Changes to a minibinder against a DUF2383 domain-containing protein

The target is a DUF2383 domain-containing protein from Bacteroidota, possibly a single domain of it: MSKSNSNIALMEKLLTHLKNTKLHYLKAADHANRSERKRFFNQQAMLRNRFFQEILSELQNLGIEFDDLIISRFNFDQLLISSIDTLKLPAVEKCLEADKVLLEHYETLLDDSFKKEKFLQHKSSIEVAIEQNMVLSMHYQKKNINL

The starting minibinder: SKLLEKQKEEFLKRYDEQVAEVRKKIEEKIKTASGEERKKVEKLLKDFDEHSKQLRSNLIGQFEDLIAKGEKPVDVDDLDSMVDFIFSLYLEAL

Predicted starting complex, target first:
């Protein structure tokens, strides 16, 4: 399979995982008790949405139509929101796991043969968010509070 | 539409295999758990069974809507990946 086709498939997977992490951060923001935490989670959701649009723009530049993508043909929102609400893990832990999966997909895309500065910046932002969520997750475990 | 029906059948087969794998891991944890831990894992299994059943039904409905509309085949690898993530959260909860 050509390298270009492989990169397209990886970017298509990024779209679904970016939507997933956005929704996790929105739910975390809805449940946060402190305004500082609510602002952080909303900012992360907005970043994932911007990353989604930038990946979509790249796919469109490569000739891939939005209407051909699984994300536009299946309603993932209802499935993902239901899944988030069903699991009793703290919201910070769910966001952390979602970002870890998202980072793995960026790392696979951004190998030696495909490096795009914009997407390297996405990866860096996700790495920072993972570090911040790890700190918050440790705080949850110590204090047993809902953040 | 014949391709979509085939894709639905192939996806649901993999889906059912994933459900069985996750269910098995939860059941194995129940066998080694006791007291409050066992009650929590038994509840997790009940929640997983309920959720995987509802998710399966929703996905079938969405496939059938696409088939009825005569839509083009889809790349279901993204569905597989998302189901993997959802199920991995249950394993994380163990």
């Amino acid at each position: 399979m050509s390298k270009s086709n492989s990169n397209i498939a990886l970017m298509e997977k990024l779209l679904t995982h970016l939507k997933n992490t956005k929704l996790h951060y929105l739910k975390a923001a809805d449940h946060a008790n402190r305004s500082e935490r609510k602002r952080f989670f909303n900012q992360q959701a907005m970043l994932r949405n911007r990353f989604f649009q930038e990946i979509l723009s790249e796919l469109q530049n490569l000739g891939i139509e939005f209407d051909d993508l699984i994300i536009s043909r299946f309603n993932f929102d209802q499935l993902l929101i239901s899944s988030i609400d069903t699991l009793k893990l703290p919201a910070v832990e769910k966001c952390l796991e979602a970002d870890k999966v998202l980072l793995e997909h960026y790392e696979t895309l951004l190998d030696d043969s495909f490096k795009k500065e914009k997407f390297l910046q996405h990866k860096s932002s996700i790495e920072v968010a993972i570090e911040q969520n790890m700190v918050l997750s440790m705080h949850y475990q110590k204090k047993n509070i809902n953040l | 539409s014949k391709l979509l029906e085939k894709q639905k059948e192939e996806f649901l087969k993999r889906y059912d295999e994933q459900v069985a794998e996750v269910r098995k891991k939860i059941e194995e944890k129940i066998k080694t758990a006791s007291g409050e831990e066992r009650k929590k894992v038994e509840k997790l299994l009940k929640d997983f069974d309920e959720h995987s059943k509802q998710l399966r039904s929703n996905l079938i409905g969405q496939f059938e809507d696409l088939i009825a509309k005569g839509e083009k085949p889809v790349d279901v690898d993204d569905l597989d990946s998302m189901v993997d993530f959802i199920f991995s959260l249950y394993l994380e909860a163990l």

All structures and outcomes here are computed predictions, and none has been tested experimentally.

Step 1. N58W and E71N come first. The binder's Asn58, on helix 2, rests against target Leu79, while Glu71, in the following loop, forms a salt bridge with target Arg73. The predicted effect on binding is severely detrimental. The variant has no reliable placement on the target, so its contacts cannot be read. The bulky indole or the loss of charge could be responsible, and we keep the starting design.

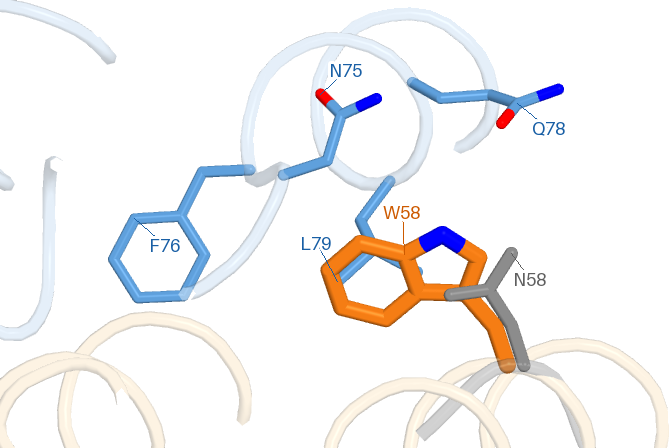
N58W overlaid on the earlier pose near target Asn75, Phe76, Gln78 and Leu79, with the old side chain gray, the new one orange and the target blue. Throughout, dashed lines are the polar contacts of just the one model drawn; some don't hold up in repeat predictions, and the text doesn't count them.

Step 2. D47L replaces a helix 2 aspartate with no consistent target contact, and F85M replaces a helix 3 ring lying against target Asn20. Together they make for a better predicted binder. Leu47 now meets target Thr86, and Met85 extends across target Thr16, His17 and Asn20. A flexible methionine may follow that helical surface better than a rigid ring, and leucine adds nonpolar contact, though neither can be credited alone. Both enter the working design.

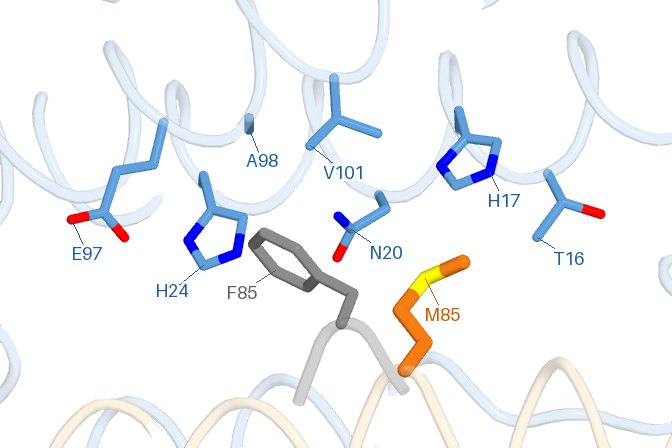
F85M with target Thr16, His17, Asn20 and His24 among the surrounding residues.

Step 3. N58E alters the side chain beside target Leu79, and Y90F removes the hydroxyl from a helix 3 ring touching target Leu87. The pair is predicted to stabilize binding. Glu58 keeps the Leu79 contact, and Phe90 covers target Thr86 as well as Leu87. Target Phe76 trades partners, gaining the binder's Met85 while losing its Leu59 and Leu79. A purely nonpolar ring plausibly suits position 90, but the gain belongs to the pair, and both changes stay.

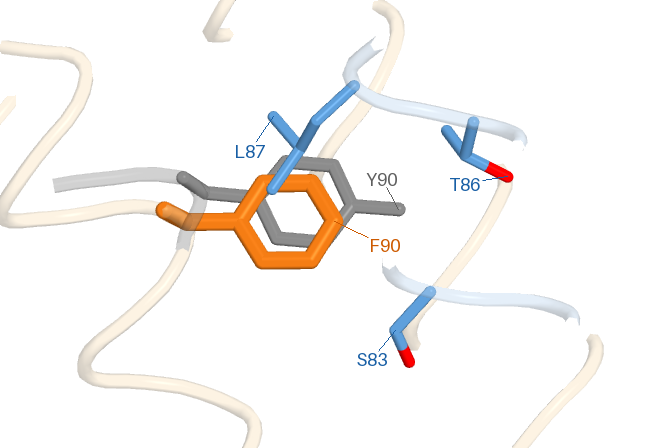
Y90F beside target Ser83, Thr86 and Leu87.

Step 4. L55H puts an imidazole in place of a helix 2 leucine that leans on target Leu79. Binding is expected to fall. His55 still reaches Leu79, but the binder's Lys72 loses packing with target Asp68 and Arg73, and Met85 leaves target Phe76. A polar ring is probably a poorer partner for leucine and may shift the whole fit. We retain Leu55.

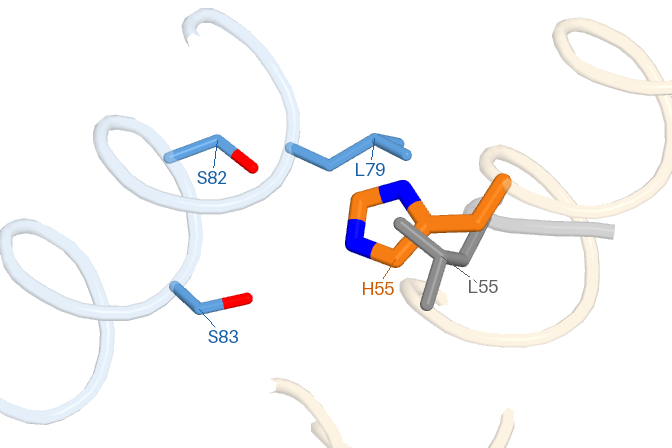
L55H near target Leu79, Ser82 and Ser83.

Step 5. V74I enlarges a loop valine that contacts target Ile70, and F90A removes the ring lying on target Thr86 and Leu87. The modelled effect on binding is strongly unfavorable, and no trustworthy pose emerges. Losing so much nonpolar surface at position 90 is the natural suspect, although crowding by Ile74 cannot be excluded. Neither change is kept.

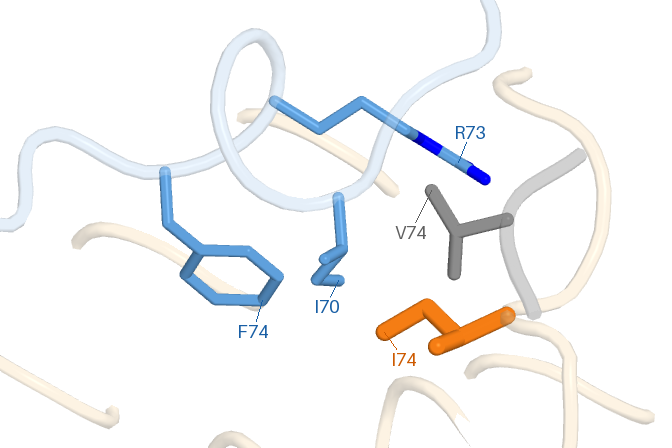
V74I next to target Ile70, Arg73 and Phe74.

Step 6. L44A trims a helix 2 leucine that only grazes target Leu87, and E58D shortens the glutamate against target Leu79. The result is a much worse predicted binder. Neither new residue holds a contact with the target. Aspartate preserves the charge, so any cost at position 58 probably reflects reach or its poorer fit in a helix; Ala44 may contribute too. The working design stands.

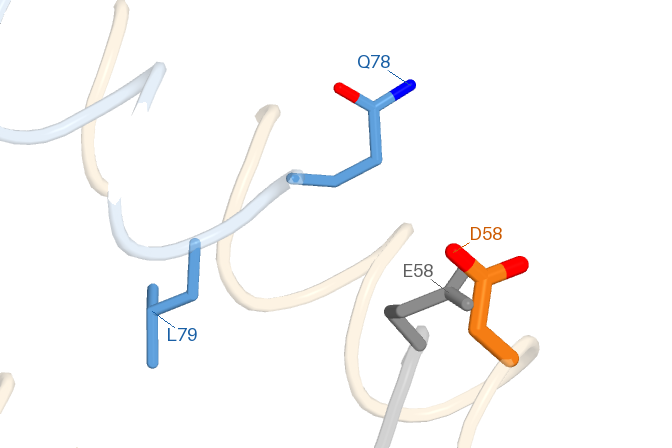
E58D beside target Gln78 and Leu79.

Step 7. F90L makes the side chain on target Thr86 and Leu87 aliphatic, while A93M lengthens a tail residue that just brushes target Leu87. The prediction is a large destabilization of binding, with no dependable complex to inspect. Leucine may be unable to replace the ring's broad face, or methionine may crowd the same patch. Both are dropped.

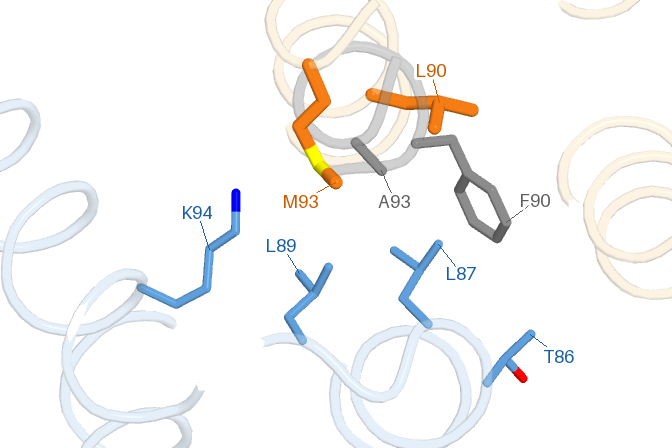
F90L and A93M overlaid on the earlier pose, with target Thr86, Leu87, Leu89 and Lys94.

Step 8. E58A cuts back the glutamate on target Leu79, and F90Y returns the hydroxyl to the ring over target Thr86 and Leu87. Binding is expected to fall sharply. Ala58 loses touch with the target. Tyr90 hydrogen-bonds to target Ser83, while the binder's His51 loses its own bond to that serine and its packing there. The hydroxyl may compete with His51, but the two coexisted in the starting design, so the truncation at 58 may matter as well. We keep Glu58 and Phe90.

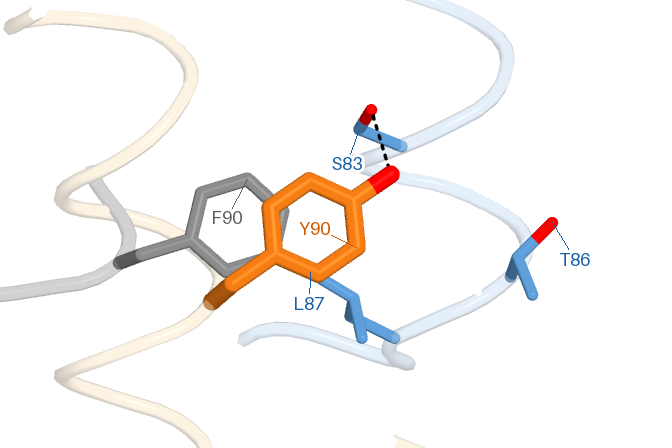
F90Y with target Ser83, Thr86 and Leu87.

Step 9. L89M changes a helix 3 leucine in light contact with target Asn20, His24, Leu80, Ser83, Ile84 and Leu87, and F90R replaces its neighbor on target Thr86 and Leu87. The computed effect on binding is very detrimental, and the binder's position becomes uncertain. A charge against that leucine seems the likelier problem, though Met89 is not tested separately. Neither carries forward.

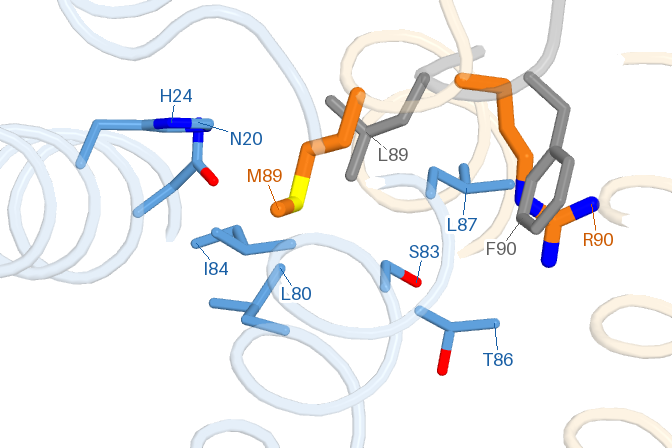
L89M and F90R near target Asn20, His24, Leu80, Ser83, Ile84, Thr86 and Leu87.

Step 10. L94Q makes the binder's last residue polar; the leucine there has no lasting target contact. This gives an essentially unchanged predicted binder. Gln94 is equally detached, as one might expect at a loose terminus. A backbone hydrogen bond appears between the binder's Glu92 and target Lys94 without evident benefit, and the working design keeps its leucine.

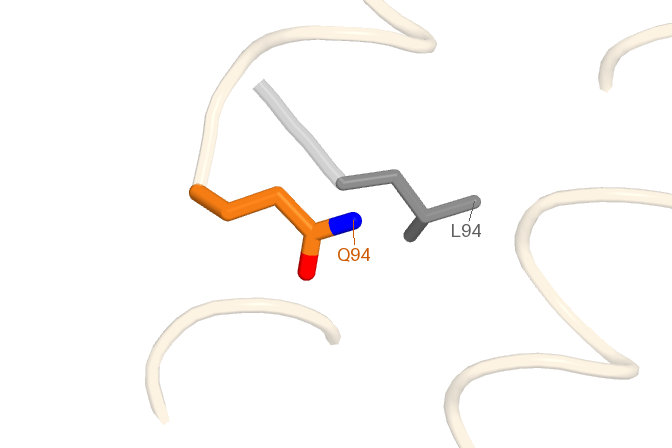
L94Q with the old binder overlaid on the new pose, and no target residue near enough to show.

Step 11. E71K and D78K each reverse a charge. The loop's Glu71 now only skims target Arg73, while Asp78, on helix 3, touches target Ile70 and sits near the like-charged Glu12. The pair is predicted to destabilize binding. Lys78 does form a salt bridge with Glu12, but the binder's Pro73 loses its backbone bond to target Arg73, and Lys72 loses packing with target Asp68 and Arg73. Placing Lys71 near that arginine may cost more than the new bridge earns. Both acids stay.

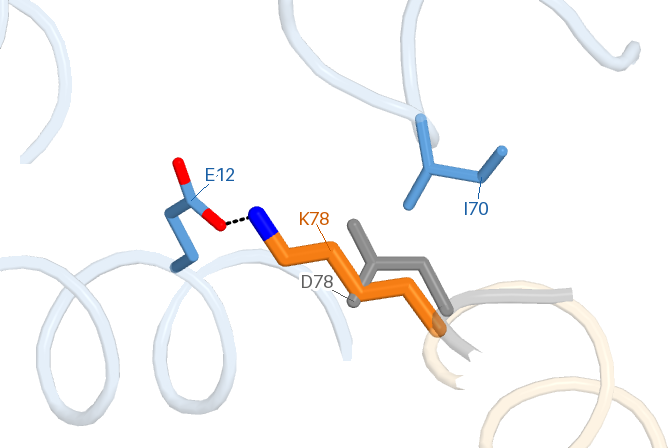
D78K beside target Glu12 and Ile70.

Step 12. A93P replaces the tail alanine that brushes target Leu87, and L94Q again replaces the detached terminal leucine. Binding is expected to rise. Pro93 makes a backbone hydrogen bond to target Lys94, which Gln94 also lightly touches. Since L94Q alone was neutral, the proline probably drives the gain, perhaps by restricting the tail to a useful conformation. Both join the working design.

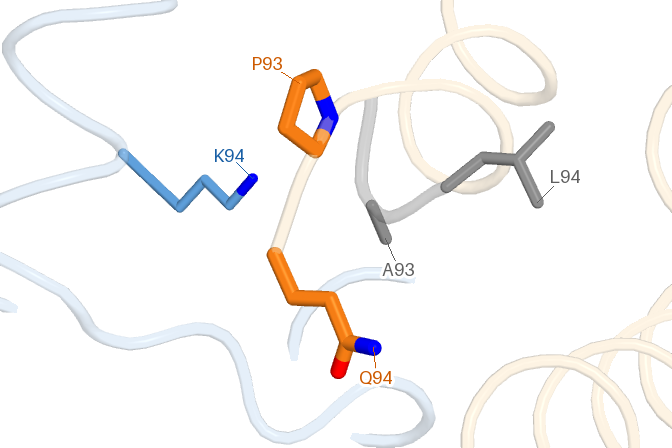
A93P and L94Q near target Lys94, with the old binder overlaid on the new pose.

Step 13. E71Q neutralizes a glutamate that is again salt-bridged to target Arg73, and M82I changes a helix 3 methionine lying against target Ile70, Ile71 and Phe76. The predicted effect on binding is highly unfavorable. Gln71 keeps only a marginal contact with Arg73, Ile82 misses target Ile71, and the binder's Ile86 loses Phe76. The lost charge and the shorter, branched side chain are both plausible causes. We keep neither.

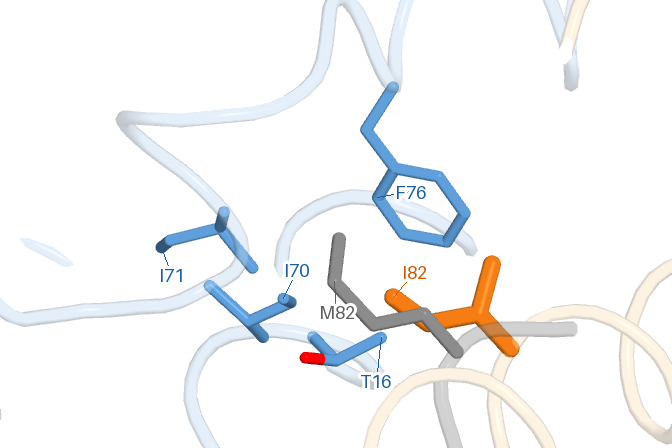
M82I among target Thr16, Ile70, Ile71 and Phe76.

Step 14. K72R changes a loop lysine that forms a salt bridge with target Asp68 and meets target Arg73 through packing and a backbone hydrogen bond. It makes for a better predicted binder. Arg72 preserves those interactions and adds a hydrogen bond to the backbone of target Asp67. The guanidinium group can engage several acceptors at once, which apparently outweighs its closeness to the positive Arg73. The working design takes Arg72.

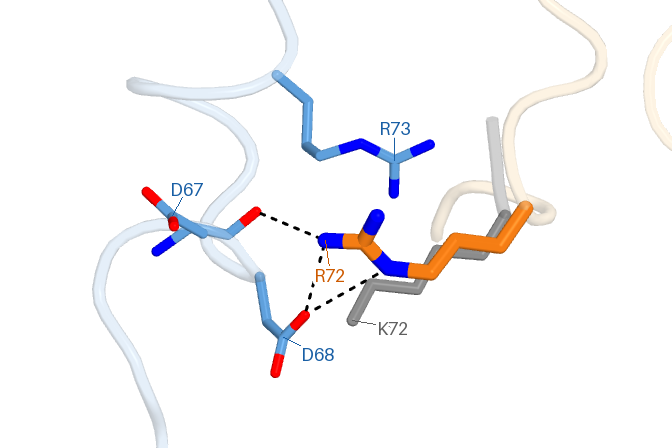
K72R with target Asp67, Asp68 and Arg73.

Step 15. F63Y adds a hydroxyl to a helix 2 ring on target Phe74, and I86N makes polar a helix 3 residue nestled against target Phe76 and Leu79. The prediction is strongly destabilizing for binding. Tyr63 stays on Phe74, while Asn86 hydrogen-bonds to target Ser83 and the backbone of target Leu79. The binder's His51 loses its bond to Ser83, as in step 8. These polar contacts probably fail to repay the lost hydrophobic packing, though Tyr63 may share the blame. Both are discarded.

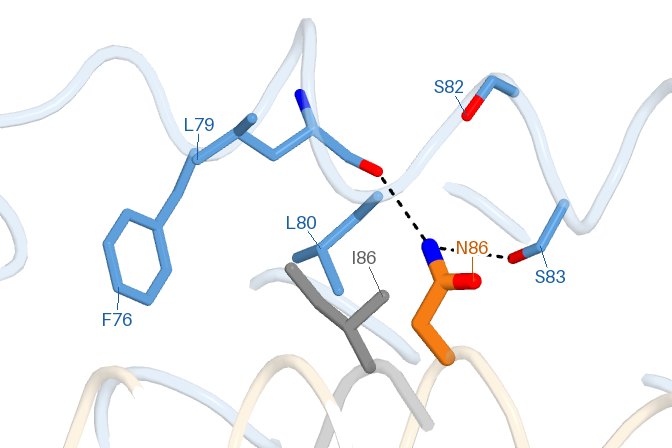
I86N near target Phe76, Leu79, Leu80, Ser82 and Ser83.

Step 16. Q62Y replaces a helix 2 glutamine that lies against target Phe74 and Asn75 and hydrogen-bonds to the Asn75 backbone. Binding is expected to drop steeply, and no credible pose remains. With only one change, the loss can be assigned to this position. Tyrosine probably cannot reproduce the amide's bond and may be too large for the space. Gln62 stays.

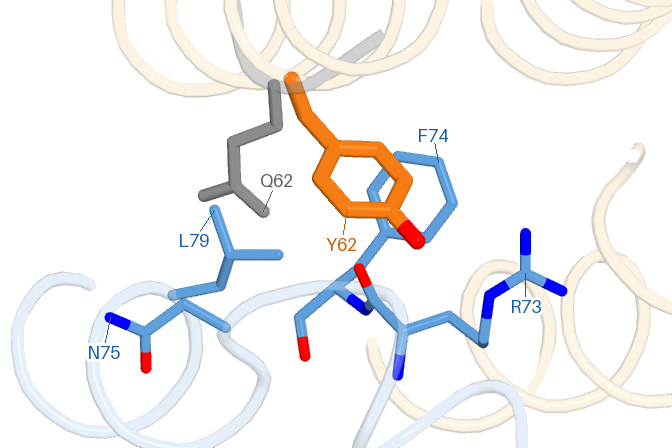
Q62Y overlaid on the earlier pose, with target Arg73, Phe74, Asn75 and Leu79.

Step 17. I86R puts a charge where isoleucine meets target Phe76 and Leu79. E92I removes a tail glutamate that forms a salt bridge with target Lys94 and lies near the like-charged Glu97. The modelled effect on binding is severely detrimental, leaving the placement unresolved. Arginine likely suits that hydrophobic site poorly, and the lost bridge could add to the cost. Neither is adopted.

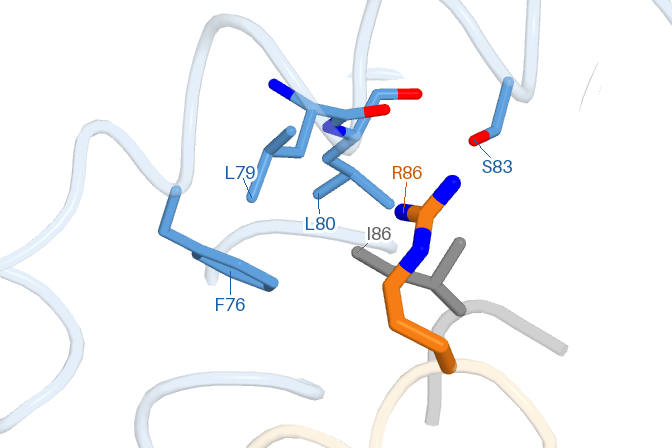
I86R overlaid on the earlier pose, with target Phe76, Leu79, Leu80 and Ser83.

The best design overall comes from step 14 and carries D47L, N58E, K72R, F85M, Y90F, A93P and L94Q. It is predicted to bind far better than the start, with a confidently modelled interface.

Its sequence is: SKLLEKQKEEFLKRYDEQVAEVRKKIEEKIKTASGEERKKVEKLLKLFDEHSKQLRSELIGQFEDLIAKGERPVDVDDLDSMVDMIFSLFLEPQ

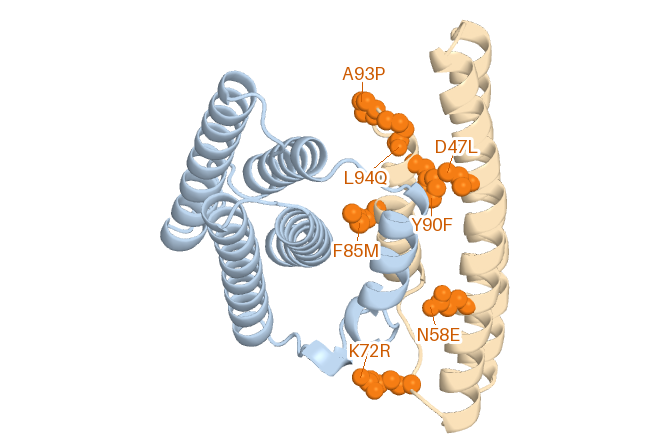
The final complex, with the target pale blue, the binder pale orange and side chains that differ from the start as orange spheres.

For this target, the predictions favor a hydrophobic face spread over two binder helices. On helix 2, Leu55 covers target Leu79, while Leu59, Phe63 and Leu66 gather around target Phe74. On helix 3, the binder's Leu79, Met82 and Ile86 cover the patch formed by target Ile70, Phe74, Phe76 and Leu79. Flexible Met85 spans from target Phe76 and Leu80 to Thr16, His17 and Asn20. Phenylalanine is favored at 90, against target Leu87, with Leu47 nearby on target Thr86.

The favored polar residues have specific partners. The binder's His51 hydrogen-bonds to target Ser83 and Thr86, and Gln62 to the backbone of target Asn75. Glu58 is long enough to lie on target Leu79 and, in the final model, bond to target Gln78. Arg72 engages target Asp67 and Asp68, while Glu92 and Pro93 hold the tail at target Lys94.

The predictions argue most directly against histidine at binder position 55 and tyrosine at 62. Paired changes also caution against polar residues at 86, small, aliphatic or charged residues at 90, very short or bulky ones at 58, and losing the acid at 71. A new hydrogen bond or salt bridge is not favored when it comes at the expense of existing packing and bonds.